User: The target is the manganese transport regulator from Aerococcaceae, and the binder is a nanobody, numbered sequentially.

Target: MTPSKENYLKAIFEMGGGTRHVSNKEITQLLNISGASATEMNIRLEQQGLLHYIPYKGAKLTQSGLDLSIELIRKHRIWEVFLVDVLHYDWSEVHEEADRLEHASSDRLIERLYQFLGQPTQDPHGGTIPVLGSGWTSDNYLPLSSLEEPVKFVIRAFNDQREVLDYADRLGISLNGSYQFIQQEPIDQAYRIMNSQGDELIISLDLAQSIYIELN

Starting nanobody: DVQLVESGGGSVQAGGSLRLSCAASGRVNENIPYAWFRQAPGKEREFVVAIDFIDDDISYADSVKGRFTISVDNAKDTVYLQMNSLKPEDTAVYYCAAQVYDEDTYRLRDYWGLGTQVTVSS

A model of the two together, with the target as the first chain:
């Protein structure tokens, strides 16, 4: 199935397409589509004024494409907050439901929901709810696996993958939780951390690469 | 990983010029956009300019348009910021930044230099 125009634009934005050209290789790998499908969509969206396509170099969002992409991502992430915080969905299960709701929602509905939720700045996975009009949009968080010496940190985001989120749940680690890195184990390179209650947790190297932190 | 090292900062009188350099190393390629940000004491870090190597698309903040010029030396993996007609309000630590999409983690990651001080006196 060829992805919707909306999901294609969101993917380009999330790969940095507001500030750089995103290659067909990157698009086809992320979306699991053919090169011909990516080229066809790039041409169509360029004709609609939503991106600039340069053959063999890729696609970059125009200002209109950027604004639309930010709007779609904002809707998606606001719905995720509602589904998790109010309706108690598991954070590993919300993506598909939020995607459907995003496509059905008016701007008025989303603004009312945003205010109802207390103007959240992050989704349940730590993803930033973007402010309209910004092209350079990323957080400055480090992967847990980048730590080399004992230090206190706060978990700010997880990769939005079911396996990562389910594993994090089983370990009892949470968004915005405070921890201390103790050491990396020499044999398996796992990360020993301690929660605010003094319990030690062992984080595999693979998981540590999927957890993003801020130093205190 | 991308490593960024700024240089060229210093003190200058209002109306003067400085040229900042940002040497990039590590996993650099033509798909990496570069930017300059600045942070004055007690203020939040603010955007100055960004450049996309592929189409040389340059986006300047309104406060620096016409006075600052970004350029790139691809042979040296170095980004430059030529700052002309400097004003006291341009006083800040200037940071070079690069943004990389990590295909393994599906996240954008920012890389920053340690910054270089620019001081513009009246």
């Amino acid at each position: 199935m060829t992805p919707s125009k909306e999901n294609y634009l969101k993917a380009i934005f999330e790969m940095g397409g507001g500030t750089r050209h995103v290659s067909n290789k990157e698009i086809t790998q992320l979306l699991n589509i053919s090169g011909a499908s990516a080229t066809e969509m790039n041409i169509r969206l360029e004709q609609q004024g939503l991106l600039h396509y340069i053959p063999y170099k890729g696609a970059k969002l125009t200002q209109s494409g950027l604004d639309l992409s930010i709007e779609l991502i904002r809707k998606h992430r606001i719905w995720e907050v509602f589904l998790v915080d109010v309706l108690h969905y598991d954070w590993s299960e919300v993506h598909e439901e939020a995607d459907r709701l995003e496509h059905a929602s008016s701007d008025r509905l989303i603004e009312r929901l945003y205010q109802f939720l207390g103007q959240p700045t992050q989704d349940p996975h730590g993803g930033t709810i973007p402010v309209l009009g910004s092209g350079w949009t990323s957080d400055n968080y480090l992967p847990l696996s980048s730590l080399e010496e004992p230090v206190k940190f706060v978990i700010r985001a997880f990769n939005d993958q079911r396996e990562v989120l389910d594993y994090a749940d089983r370990l009892g680690i949470s968004l915005n939780g405070s921890y201390q890195f103790i050491q990396q184990e020499p044999i398996d390179q796992a990360y020993r951390i301690m929660n605010s209650q003094g319990d030690e947790l062992i984080i595999s190297l693979d998981l540590a690469q999927s957890i993003y932190i801020e130093l205190n | 990983d991308v490593q960024l090292v700024e240089s060229g900062g210093g003190s200058v009188q209002a109306g003067g010029s400085l040229r900042l350099s940002c040497a990039a190393s590590g996993r650099v390629n033509e798909n990496i956009p570069y930017a300059w940000f600045r942070q004055a004491p007690g203020k939040e870090r603010e955007f100055v300019v960004a450049i996309d190597f592929i189409d040389d698309d340059i986006s300047y903040a309104d406060s620096v348009k016409g006075r600052f010029t970004i350029s790139v030396d691809n042979a040296k993996d170095t980004v430059y910021l030529q700052m002309n007609s400097l004003k006291p309000e341009d006083t800040a630590v200037y940071y070079c930044a690069a943004q990389v999409y990590d295909e393994d983690t599906y996240r954008l990651r920012d890389y920053w230099g340690l910054g270089t001080q620019v001081t513009v006196s009246s």

Reply: The structures and binding effects here, however plausible, are computed rather than measured.

User: In the first trial, does N31L/T105G make the association less stable than with the starting design, our reference?

Reply: Yes, it is predicted to be less stable. Binder N31 in CDR1 grazes target R20 and H21, and T105 in CDR3 grazes target N159 and Y212. The variant cannot be placed reliably, and such light contacts do not explain why.

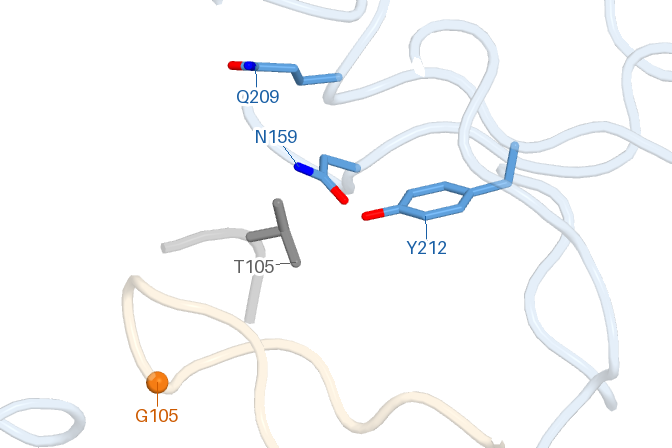
T105G overlaid on the reference pose near target N159, Q209 and Y212, with the old side chain gray, the new orange and target residues blue. Only one of the repeated predictions is pictured each time, with dashes for its possible hydrogen bonds; the text counts only contacts that most of the models share.

User: Evaluate L108N: better binder, worse, or equivalent?

Reply: Worse, by prediction. Binder L108 in CDR3 rests against target M15, G16 and S138, while the asparagine variant has no dependable pose. A polar amide probably replaces that hydrophobic packing poorly.

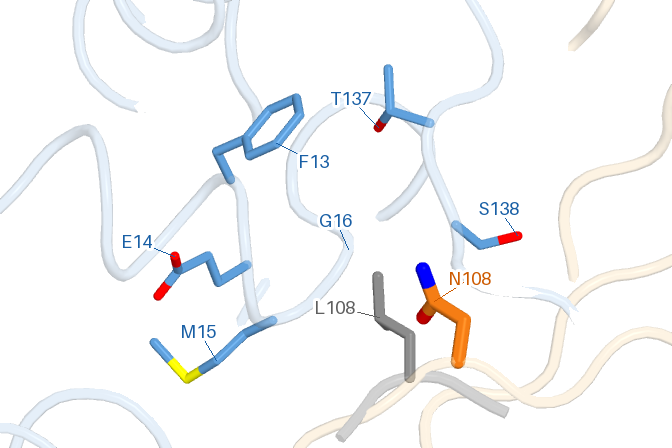
L108N near target M15, G16 and S138.

User: Is A50G/A98G predicted to strengthen or weaken binding?

Reply: To weaken it. Binder A50 in CDR2 and A98 in CDR3 both brush target W136, and with glycines the placement becomes uncertain. Losing the methyl groups may loosen the surface around that tryptophan.

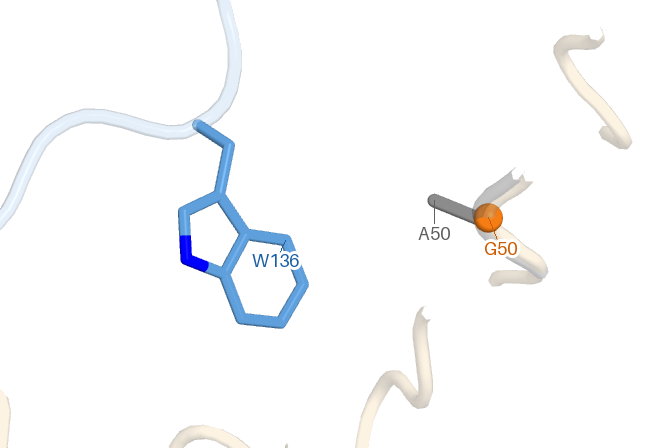
A50G overlaid on the reference pose beside target W136.

User: I need a binder at least as good as the reference. Does I54T/L108F clear that bar?

Reply: No, it is predicted to fall short. Binder I54 in CDR2 lies against target H21 and K57, and L108 against target M15, G16 and S138. No trustworthy pose emerges. Threonine offers less nonpolar surface and phenylalanine may be too bulky, but either edit could be responsible.

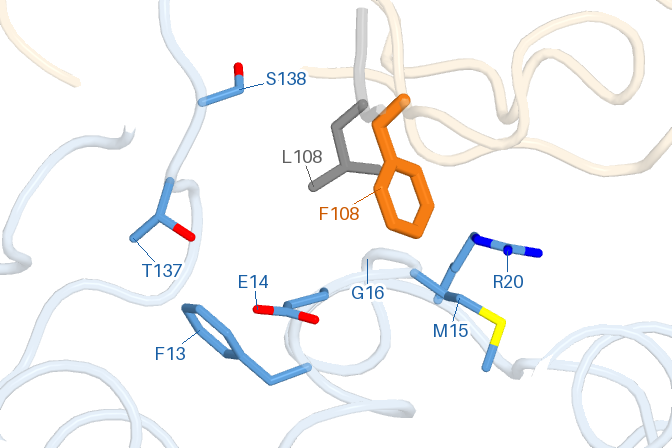
L108F overlaid on the reference pose near target M15, G16 and S138.

User: Does Q99Y/D110L make the association less stable?

Reply: Yes, in the prediction it does. In CDR3, binder Q99 hydrogen-bonds to target T19 and S138, D110 hydrogen-bonds to target W136 and S138, and both lean on W136. The variant's position is unresolved. Larger, more hydrophobic side chains may fit badly here, though their separate effects are unknown.

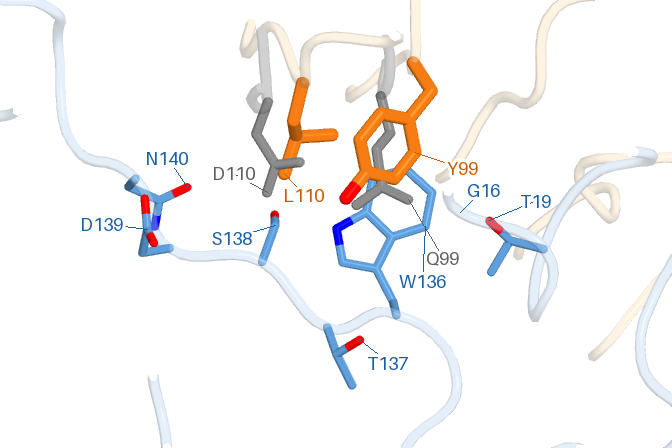
Q99Y/D110L overlaid on the reference pose near target T19, W136 and S138.

User: How does T105G alone rate: better, worse, or equivalent?

Reply: It is a worse predicted binder. The threonine's light touch on target N159 and Y212 gives way to an uncertain pose, perhaps because glycine makes CDR3 too flexible. This edit could account for the first trial's result, leaving the effect of N31L open.

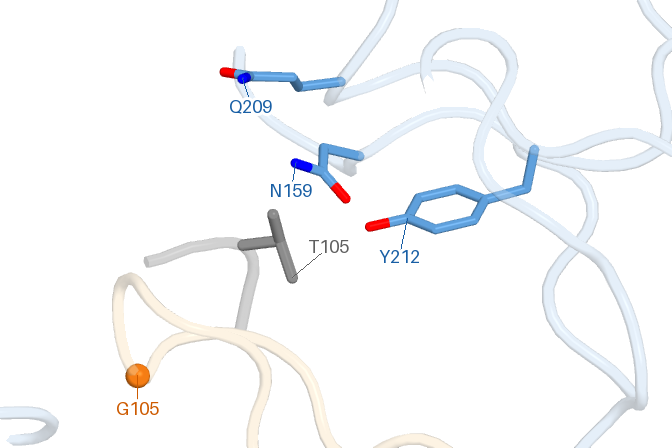
T105G overlaid on the reference pose near target N159, Q209 and Y212.

User: Should Y34I/D52E strengthen or weaken binding?

Reply: It is predicted to strengthen it, and becomes the reference. Binder Y34 in CDR1 skims target W136, whereas I34 makes no lasting contact. In CDR2, the longer E52 keeps the aspartate's hydrogen bond to target H21 and also reaches the H21 backbone and R20.

Elsewhere, the binder's T105 backbone gains a hydrogen bond to target Y212, while binder I54 leaves target H21 and binder Q99 loses its bond to target T19. Neither edit can be credited alone.

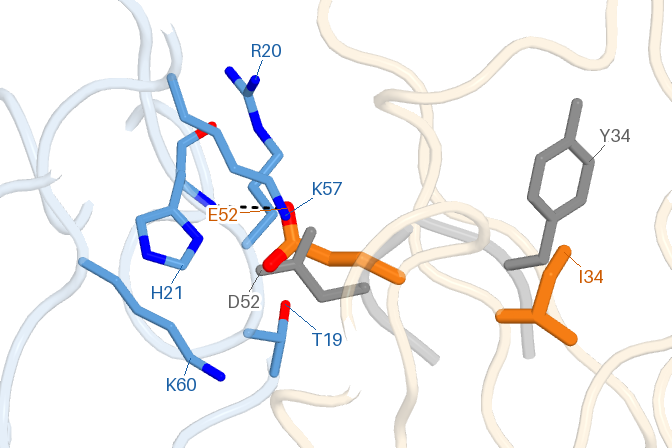
Y34I/D52E with target R20, H21 and K60.

User: Does D110P at least match the new reference?

Reply: Yes, it is predicted to surpass it, and is carried forward. Binder D110 gives up its hydrogen bonds to target W136 and S138, and the proline only grazes target T137, D139, N140 and Y141.

The gains lie elsewhere: binder P33, F47 and A50 settle against target W136, although binder A97 leaves it and binder R107 loses its salt bridge to target D139. Proline may shape the base of CDR3 so that the tryptophan nestles in better.

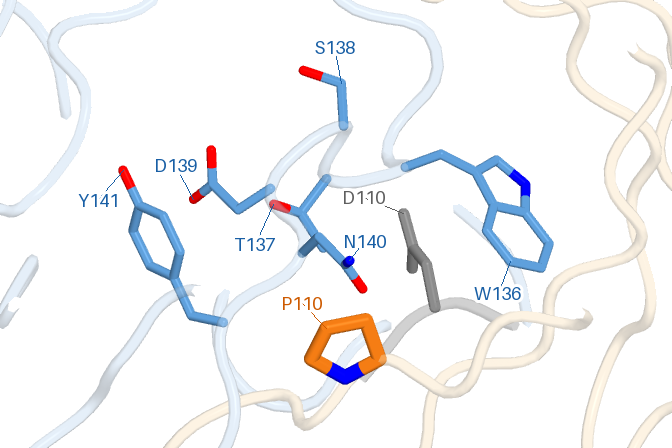
D110P beside target W136 through Y141.

User: Does E52D/Y101P make the association less stable?

Reply: No, it is predicted to become more stable, making this the reference. Binder E52 has a salt bridge to target K60 and a hydrogen bond to target H21. The restored aspartate keeps both, but gives up R20 and the H21 backbone. In CDR3, Y101 lies against target M15, while P101 meets target R20.

Binder F37 gains contact with target T137 and S138, and binder D55 with target H21. A possible repulsion between binder E103 and target E26 disappears, as do the binder's P33 contact with target T19 and its T105 backbone bond to target N159. The reversion suggests that glutamate is not essential to the earlier gain.

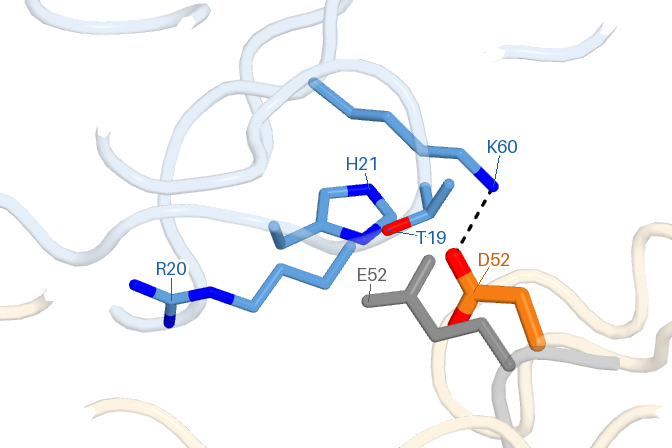
E52D near target R20, H21 and K60.

User: Evaluate T105A/L108V: better, worse, or equivalent?

Reply: Worse, as modelled. Binder position 105 makes only glancing contacts either way. Binder L108 now lies against target G16 and R20, and the shorter valine meets target M15 instead.

Binder Q99 regains its bond to target T19, but binder Y106 loses its packing with target M15 and E26 and its hydrogen bond to Q29. Disturbing that tyrosine may be the main cost.

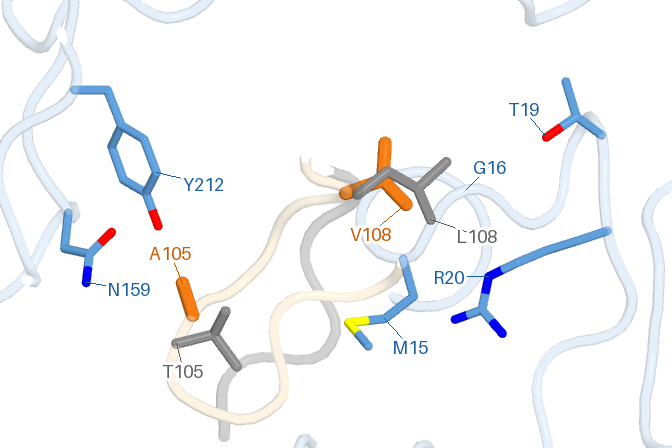
T105A/L108V near target M15, G16, R20 and Y212.

User: Is R107Y/R109W expected to strengthen or weaken binding?

Reply: It is predicted to weaken it greatly. In CDR3, binder R107 brushes target E14, A157, N159 and Y212, and R109 rests on target P143. The variant finds no convincing placement. Rigid rings may not fit where flexible arginines do, and the lost positive charge could also matter.

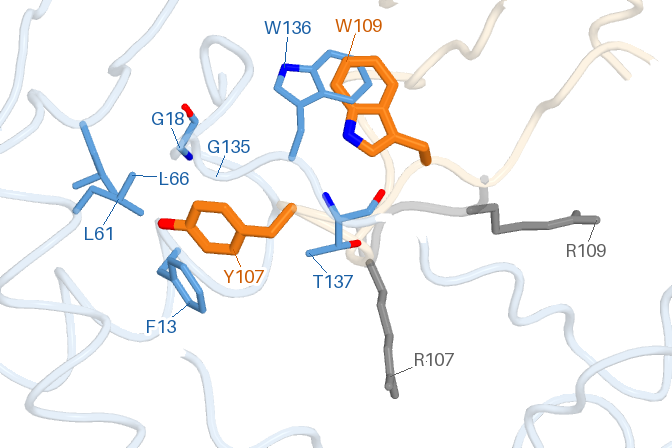
R107Y/R109W overlaid on the reference pose near target F13, G135, W136 and T137.

User: Does I54H/Y106W clear the bar set by the reference?

Reply: No, it is predicted to fall far short. Binder I54 sits against target H21 and K57, while binder Y106 spans target M15, E26, Q29 and L30 and hydrogen-bonds to Q29. The new pose is unreliable. Histidine is more polar, and tryptophan is larger and lacks the hydroxyl, so either patch could suffer.

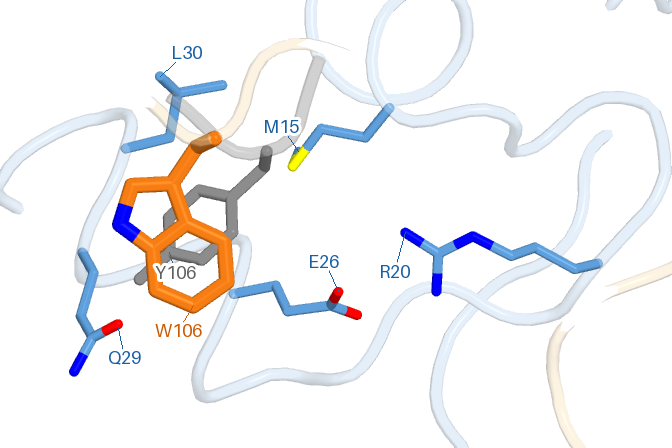
Y106W near target M15, E26, Q29 and L30.

User: Does D52Q/P101D make the association less stable?

Reply: Yes, far less stable in the prediction. Binder D52 bonds to target H21 and K60, and binder P101 touches target R20, but the variant has no credible pose. Glutamine cannot form the K60 salt bridge, and aspartate lacks proline's ring, so both edits may contribute.

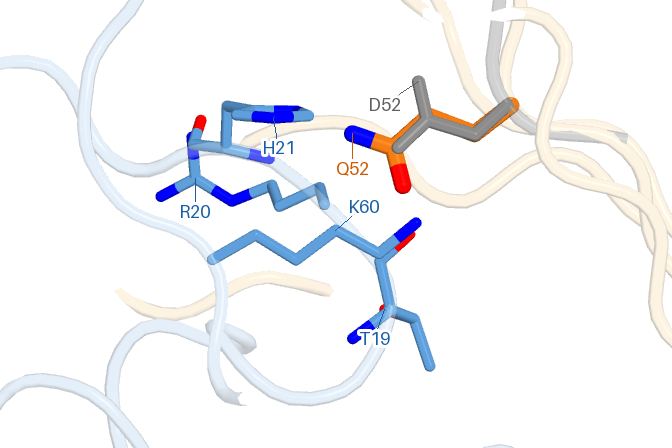
D52Q overlaid on the reference pose near target R20, H21 and K60.

User: Is P110S better, worse, or equivalent?

Reply: It is predicted to bind worse. In this reference, binder P110 fits against target N140 and Y141. Serine trades that for a hydrogen bond to the target's D139 backbone, which apparently does not make up for the ring's packing and rigidity.

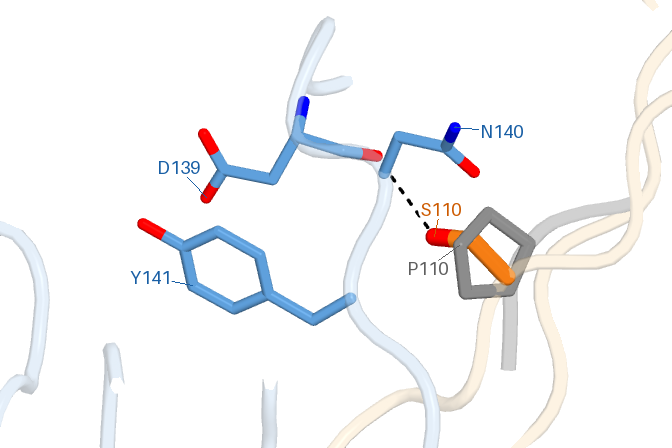
P110S beside target D139, N140 and Y141.

User: Would P110K strengthen or weaken binding?

Reply: It is predicted to weaken it sharply. The lysine hydrogen-bonds to target T137 and forms a salt bridge with target D139, and binder Q99 regains its bond to target T19. Yet proline's contacts with target N140 and Y141 vanish. As with aspartate and serine, polar bonds here seem to be worth less than proline's shape.

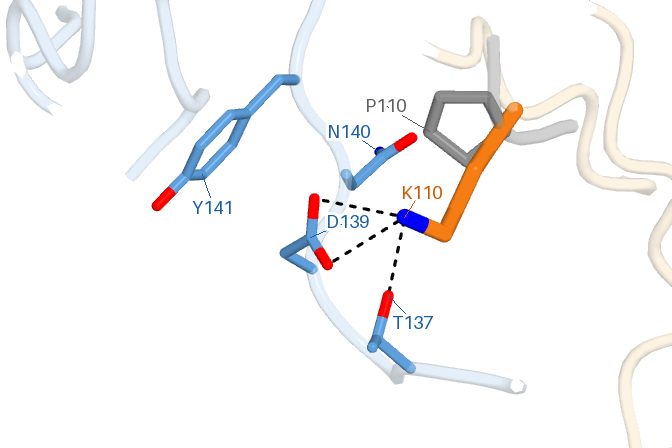
P110K beside target T137, D139, N140 and Y141.

User: Which design is best overall, and what does this target want?

Reply: The best carries Y34I/Y101P/D110P, with D52 restored. It is predicted to bind far better than the start, with moderate confidence in its interface.

Final nanobody: DVQLVESGGGSVQAGGSLRLSCAASGRVNENIPIAWFRQAPGKEREFVVAIDFIDDDISYADSVKGRFTISVDNAKDTVYLQMNSLKPEDTAVYYCAAQVPDEDTYRLRPYWGLGTQVTVSS

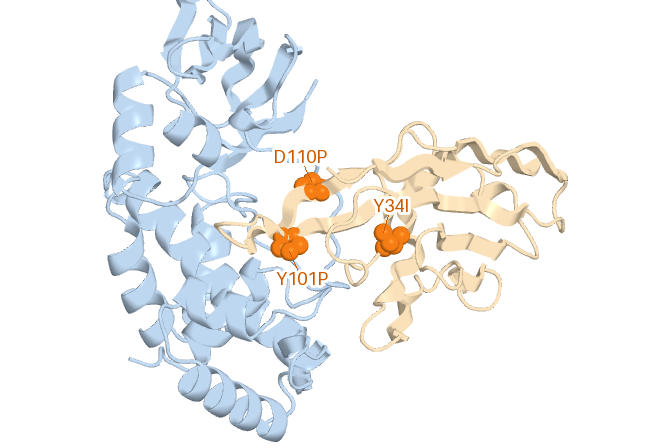
The final complex, with the target pale blue, the binder pale orange and side chains that differ from the start as orange spheres.

The predictions favor a mostly nonpolar pocket for target W136, formed by binder P33, A35, F37, F47, A50 and Q99, with binder W112 against target S138 and N140. They also favor acidic binder residues at 52, 55 and 57 around target K60, and I54 against target H21 and K57.

In CDR3, they favor Y106 across target M15, E26, Q29 and L30, leucine at 108, and proline at 110, the only substitution that helps when tested alone. Binder I34 and P101 each arrive with another edit, so their individual value is less certain.

They disfavor glycine at binder position 105, asparagine at 108, and serine or lysine at 110. Paired edits also caution against neutralizing D52, trimming the alanines near target W136, or putting larger rings at binder positions 106 to 109.